User: The target is peptide-methionine (R)-S-oxide reductase: MSRYPKFDAERDQEWKSRLTKLQYHVTREAGTERPNSGKYNLEDREGCYKCICCGHILFTSSMKYHSGCGWPAFHTEDPDAGIKRIEDNSHNMIRTEVRCGSCDAHLGHVFEDGPLEFGGERYCINSASMDFDNDTEGIDDN

The starting design is a 94-residue minibinder: GLSRAEQRRRNILALIEALRKVIKFLEKLKAANPGKLIDIDEVKRFMRKQGMSEWFRDRVVKTLRYRRGDAAAAIRDLKAVENFNRRKLGLPDA

Modelled complex:
């Protein structure tokens, strides 16, 4: 069963030509980068995290925390993110997949073991699905 | 004991209450100091006096730093976090 909506060959060709193989594998083929390998795992500069495929804002640095799980973790999504949640029964597990609401890029999963002080959820997101913008231009768009 | 769902609901309600207290304080500072950037240390002192956890206070400080002390922008961000969590409980936006 496809977890992505309608295939768009022109858009897919643009992604294949621009994204690294890992970025494409994660975002378009629902892959997972290796734990502790992602470039944003320890990122703590102020800025925003945008979908690597379409540039839509997903998270800000204020939502990121160190979970120790091996991937970037966020407790909240940007109010304009529109992240989709999809039940994922792959790998003989029940998990909640999260995708970019704009272009359906696979981002990762959301779990209910996050910090209780901020809603109890943990977005576990592949660095390869995100582009970090150290410029706080996202402030003006809010 | 409380079920996992009941504990989560209690924690989200506590978060909503803490956010509302910080938002009210920021609105007070904004009204008293129009056009001026928020003094982050003043907000930290308020949160400590309110008994808010170190983890929660750190998250509010990160929001204030991301917005470079802009009170209106920080209030909007914190309201968005509040409303995101209200929706988890089926509550209307504040």
């Amino acid at each position: 069963m496809s977890r992505y909506p309608k295939f768009d060959a022109e858009r897919d060709q643009e992604w294949k030509s621009r994204l690294t193989k890992l970025q494409y594998h994660v975002t378009r083929e629902a892959g997972t980068e290796r734990p502790n390998s992602g470039k944003y795992n320890l990122e703590d500069r102020e800025g925003c995290y945008k979908c690597i495929c379409c540039g839509h804002i997903l998270f800000t640095s204020s939502m990121k925390y160190h979970s120790g799980c091996g991937w970037p973790a966020f407790h909240t999504e940007d109010p304009d993110a529109g992240i989709k949640r999809i039940e994922d029964n792959s790998h003989n597990m029940i998990r909640t997949e999260v995708r970019c609401g704009s272009c359906d890029a696979h981002l990762g999963h959301v779990f209910e073991d996050g910090p209780l002080e901020f809603g109890g959820e943990r977005y576990c997101i592949n660095s390869a699905s995100m582009d970090f913008d150290n410029d706080t231009e996202g402030i003006d768009d809010n | 004991g409380l079920s996992r769902a009941e504990q989560r609901r209690r924690n989200i309600l506590a978060l909503i209450e803490a956010l509302r207290k910080v938002i009210k304080f920021l609105e007070k500072l904004k009204a008293a100091n129009p056009g001026k950037l928020i003094d982050i240390d003043e907000v930290k002192r308020f949160m400590r006096k309110q008994g808010m956890s170190e983890w929660f206070r750190d998250r509010v400080v990160k929001t204030l730093r991301y917005r470079r002390g802009d009170a209106a922008a920080a209030i909007r961000d914190l309201k968005a976090v509040e409303n995101f969590n209200r929706r988890k409980l089926g509550l209307p936006d504040a």

Where do they meet?

Expert: Every structure and every effect on binding here is a computational prediction, not a measurement. The site consists mostly of target loops. The binder's Leu15, Trp55, Phe56, Arg59 and Val81 gather around target Phe118. Elsewhere, binder Tyr66 lies against target Gly47, Thr60 and Thr136, and binder Phe84 against target Thr76 and Glu77. Each mutant is compared with the parent sequence, meaning the best design so far.

User: Can a mutant with tryptophan in place of Arg67 out-bind the starting design?

Expert: No, it is predicted to fall short. Arg67, in binder helix 3, has no steady target contact, and the mutant cannot be placed reliably on the target, so contacts do not explain the loss.

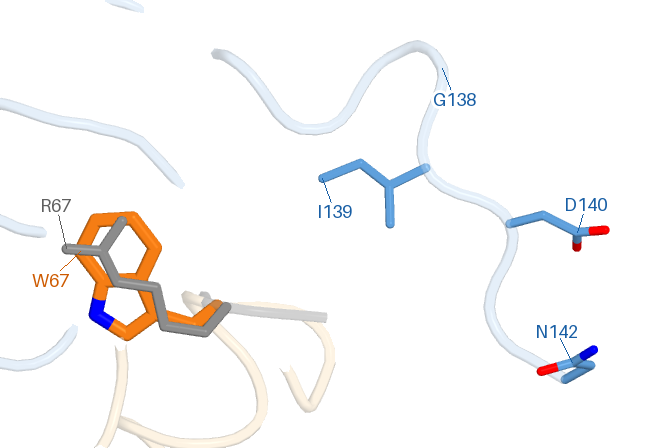
Tryptophan (orange) in place of binder Arg67 (gray), with target Gly138, Ile139, Asp140 and Asn142 (blue). Dashes in these pictures mark polar contacts in a single prediction; the description keeps to bonds found in a majority of the models.

User: True or false: tyrosine in place of Leu15 would boost affinity.

Expert: False; predicted affinity drops sharply. Leu15 reaches from binder helix 1 to target Phe118, whereas the mutant has no dependable binding mode. The larger ring may crowd this spot.

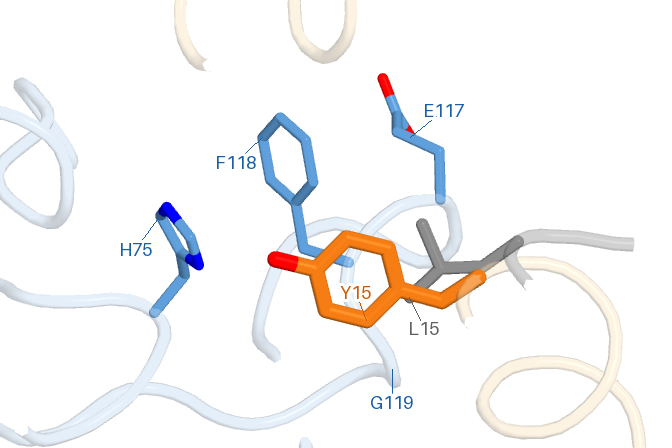
Tyrosine in place of binder Leu15, with target His75, Glu117, Phe118 and Gly119.

User: Predict the consequence of asparagine in place of Asp77.

Expert: Probably weaker engagement. Asp77, in binder helix 4, makes no lasting target contact, and the mutant's placement is uncertain. The contacts leave this unexplained.

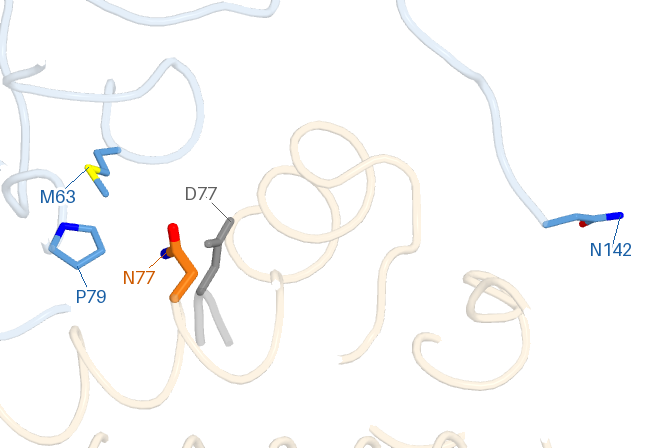
Asparagine in place of binder Asp77, with target Met63, Pro79 and Asn142.

User: Does binding rise with phenylalanine in place of Leu15?

Expert: No, it is predicted to fall steeply. Leucine's contact with target Phe118 gives way to an uncertain arrangement. Since tyrosine also fares badly, ring bulk is a likelier cause than the hydroxyl.

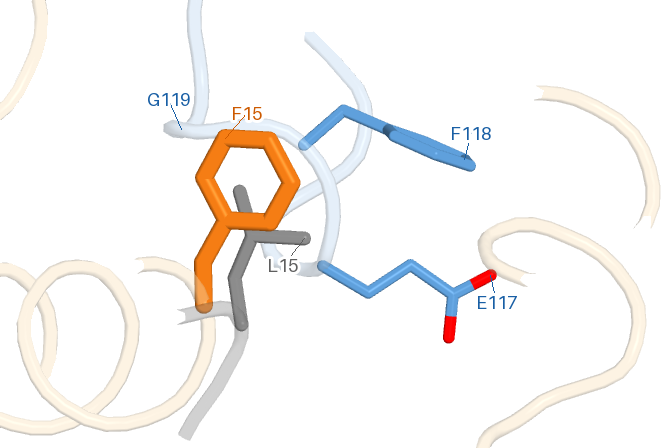
Phenylalanine in place of binder Leu15, with target Glu117, Phe118 and Gly119.

User: Suppose the binder has alanine in place of Arg59. What happens to binding?

Expert: It likely improves greatly, and this mutant becomes the parent sequence. Both side chains touch target Phe118 from helix 3, so the benefit may come from removing a charge beside that nonpolar ring. Binder Lys62 gains a hydrogen bond to the backbone of target Lys64, while binder Arg4 loses one to the backbone of target Glu112.

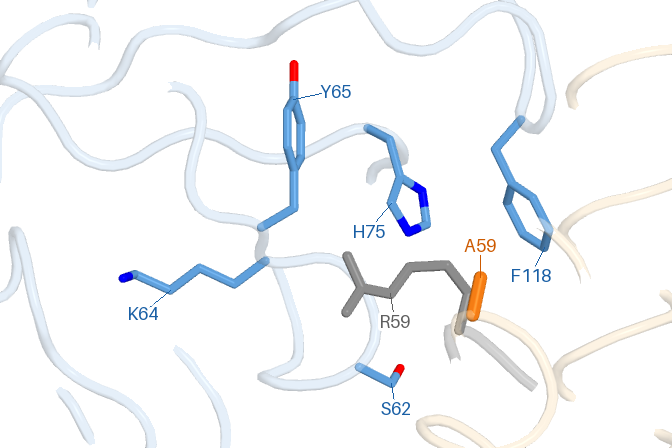
Alanine in place of binder Arg59, with target Ser62, Lys64, His75 and Phe118.

User: Can a mutant with glutamate in place of Tyr66 out-bind this new parent sequence?

Expert: No, it is predicted to fall far short. The tyrosine, in helix 3, covers target Gly47, Thr60, Ser62 and Thr136, while the mutant finds no convincing fit. A carboxylate is probably a poor replacement for that broad ring.

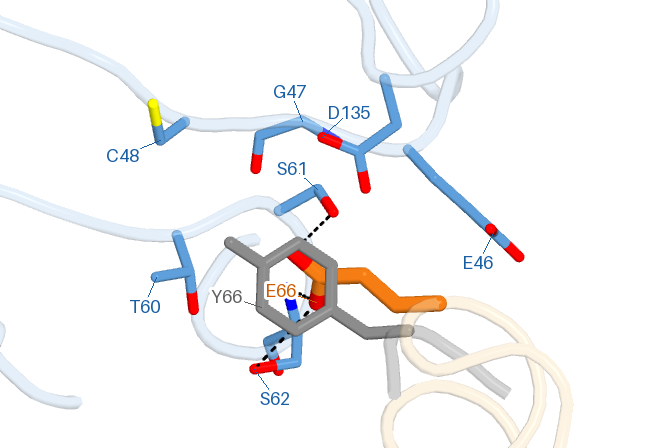
Glutamate in place of binder Tyr66, with target Glu46, Gly47, Thr60 and Ser62.

User: True or false: glycine in place of Ala59 would raise affinity.

Expert: False; computed affinity goes down. Alanine rests on target Phe118, but glycine only grazes it, although binder Leu15 and Phe56 pick up target Glu117. Losing the methyl group may cost both packing and helix stability.

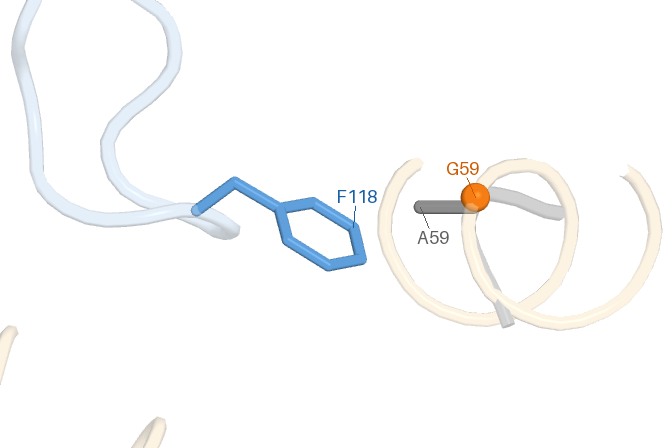
Glycine in place of binder Ala59, with target Phe118.

User: Predict the effect of phenylalanine in place of Ala59.

Expert: Probably stronger engagement, and the substitution is carried forward. The ring keeps alanine's contact with target Phe118 and adds target Ser62 and His75, suggesting that it fills available space without arginine's charge.

The binder also shifts. Its Arg4 forms a salt bridge with target Glu112, its Ser53 meets target Glu117, and its Arg65 meets target Glu46. In exchange, binder Trp55 leaves target His75 and Phe118, and binder Phe56 also leaves that phenylalanine.

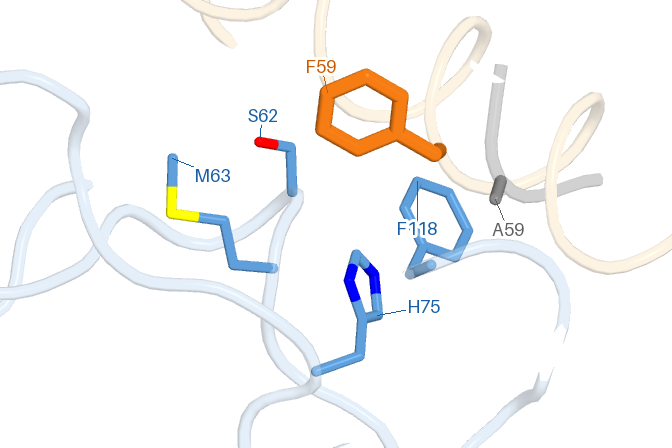
Phenylalanine in place of binder Ala59, with target Ser62, Met63, His75 and Phe118.

User: Determine whether binding rises with phenylalanine in place of Val81.

Expert: Yes, predicted binding rises, making this the parent sequence. The valine, in helix 4, by now touches only target Pro79. Phenylalanine also reaches target Thr76 and Phe118, plausibly spanning a gap too wide for valine.

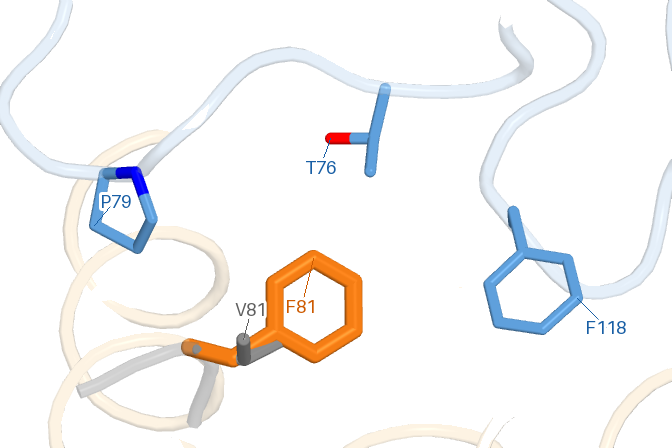
Phenylalanine in place of binder Val81, with target Thr76, Pro79 and Phe118.

User: Suppose aspartate stands in place of Phe84. What happens?

Expert: Binding probably weakens severely. This helix 4 ring leans on target Glu77 and Pro79, and with aspartate no reliable complex emerges. Lost packing and repulsion from that glutamate could both contribute.

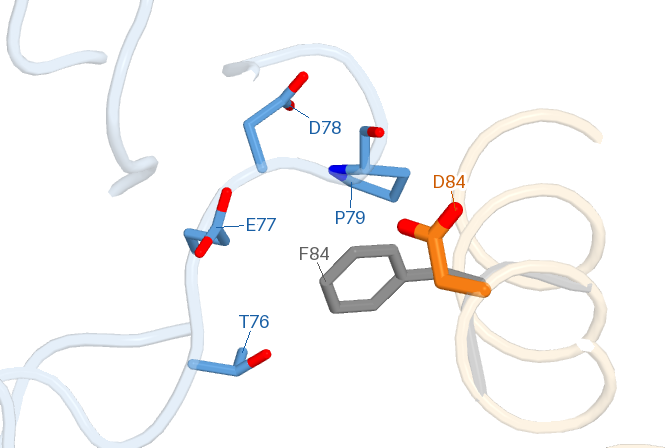
Aspartate in place of binder Phe84, overlaid on the parent sequence's pose, with target Glu77, Asp78 and Pro79.

User: Can a mutant with arginine in place of Tyr66 beat the parent sequence?

Expert: No, its modelled binding is far weaker. Arginine retains tyrosine's contacts with target Gly47 and Thr60 but loses Thr136. A flexible, charged chain seems to cover this patch poorly.

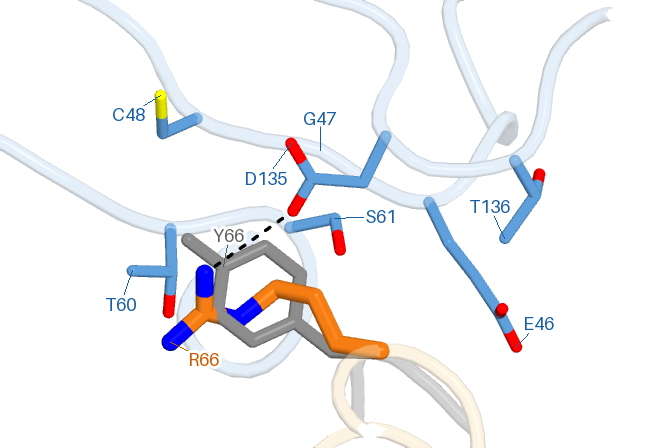
Arginine in place of binder Tyr66, with target Gly47, Thr60 and Thr136.

User: True or false: glutamine in place of Tyr66 would boost affinity.

Expert: False; expected affinity falls a long way. Glutamine hydrogen-bonds to the backbone of target Gly47 but gives up the ring's packing on target Gly47, Thr60 and Thr136. The bond apparently cannot repay that loss.

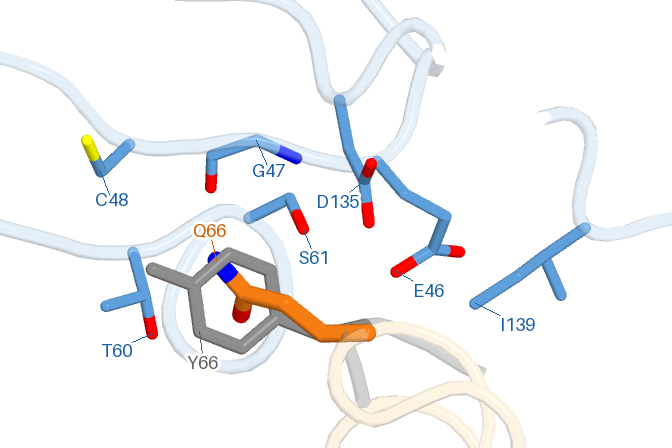
Glutamine in place of binder Tyr66, with target Glu46, Gly47 and Thr60.

User: Predict what glycine in place of Phe84 does to engagement.

Expert: It probably weakens. The contacts with target Glu77 and Pro79 disappear, and binder Phe81 trades target Phe118 for Met63. The setback is smaller than with aspartate, consistent with negative charge adding to the cost of losing the ring.

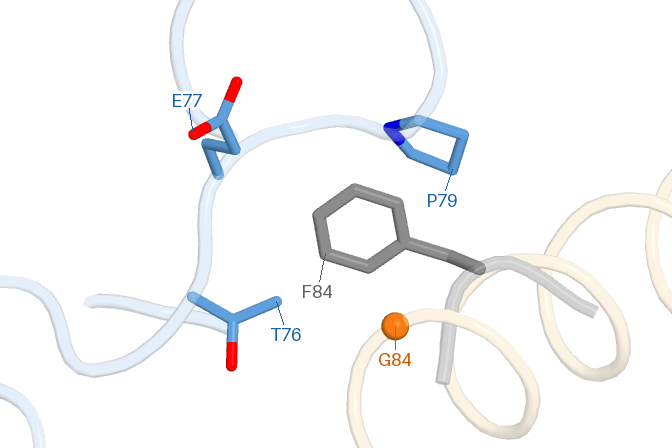
Glycine in place of binder Phe84, with target Thr76, Glu77 and Pro79.

User: Does binding rise with tyrosine in place of Phe59?

Expert: No, predicted binding stays about flat, so phenylalanine remains. Either ring contacts target Ser62, His75 and Phe118, though in the mutant binder Trp55 loses touch with target Glu117. The hydroxyl appears tolerated without adding anything.

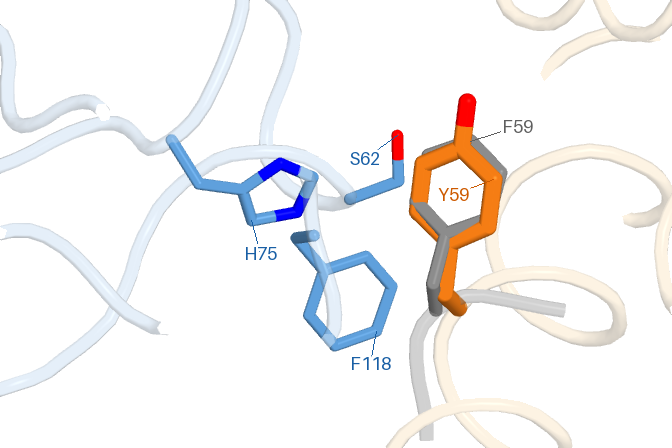
Tyrosine in place of binder Phe59, with target Ser62, His75 and Phe118.

User: Suppose the binder carries alanine in place of Ser53. What follows?

Expert: Binding probably weakens a great deal. This loop serine sits against target Glu117, while alanine holds no steady contact. Binder Trp55 also loses target Tyr65 and Pro115, and binder Phe81 loses target Phe118. The serine's hydroxyl may help position the neighbouring helix.

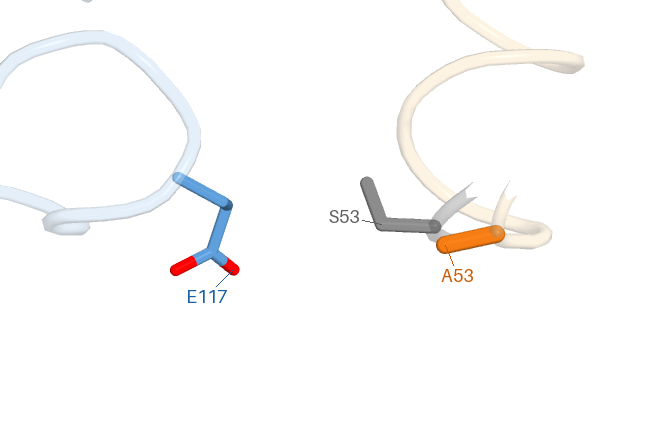
Alanine in place of binder Ser53, with target Glu117.

User: Can a mutant with lysine in place of Arg68 out-bind the parent sequence?

Expert: No, the prediction is roughly a tie, and arginine stays. From a binder loop, arginine brushes target Gly138 and Ile139, while lysine skims target Asp135. Binder Trp55 loses target Glu117. Keeping the charge at such a peripheral position probably changes little.

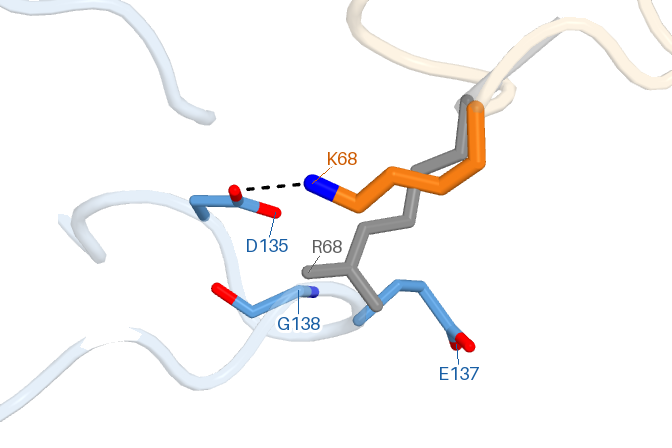
Lysine in place of binder Arg68, the earlier binder overlaid on the new pose, with target Asp135, Glu137 and Gly138.

User: True or false: lysine in place of Arg67 would increase affinity.

Expert: False; predicted affinity stays about level, and the substitution is not kept. Where arginine has no steady contact, lysine lightly touches target Glu137 and Gly138, and binder Arg8 gains a salt bridge with target Glu112. Unlike tryptophan, lysine preserves a positive charge near an acidic stretch of the target, which may be why it is tolerated.

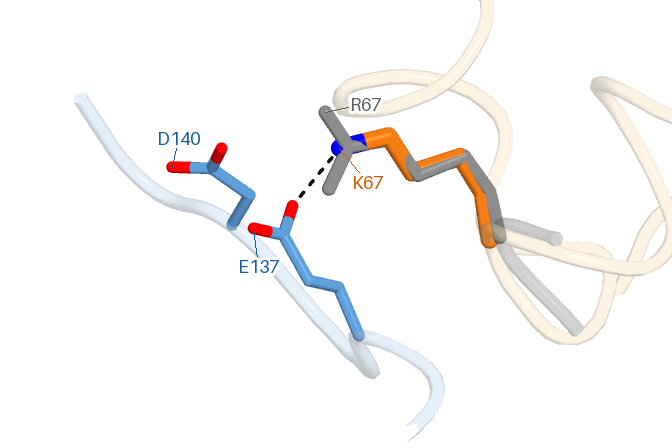
Lysine in place of binder Arg67, with target Glu137 and Asp140.

User: Which design comes out best overall?

Expert: The one with phenylalanine in place of both Arg59 and Val81, which is predicted to bind far better than the start: GLSRAEQRRRNILALIEALRKVIKFLEKLKAANPGKLIDIDEVKRFMRKQGMSEWFRDFVVKTLRYRRGDAAAAIRDLKAFENFNRRKLGLPDA

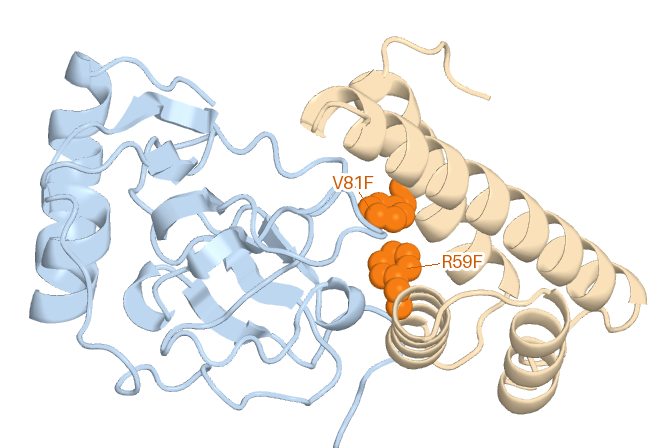
The final complex, with the target pale blue, the binder pale orange, and the substituted binder residues Phe59 and Phe81 as orange spheres.

User: What does this target want from a binder?

Expert: The predictions favor a nonpolar cluster around target Phe118, built from binder Leu15, Trp55, Phe81 and either phenylalanine or tyrosine at 59. They also favor rings on the flanking patches: binder Tyr66 against target Gly47, Thr60 and Thr136, and binder Phe84 against target Glu77 and Pro79. Binder Ser53, beside target Glu117, appears worth keeping, as does binder Asp77, for less clear reasons. Arginine and lysine serve about equally at binder positions 67 and 68.

On the binder, the predictions argue against aromatic bulk at 15, alanine at 53, arginine or glycine at 59, tryptophan at 67, flexible polar or charged chains at 66, and removing the ring at 84, especially for aspartate.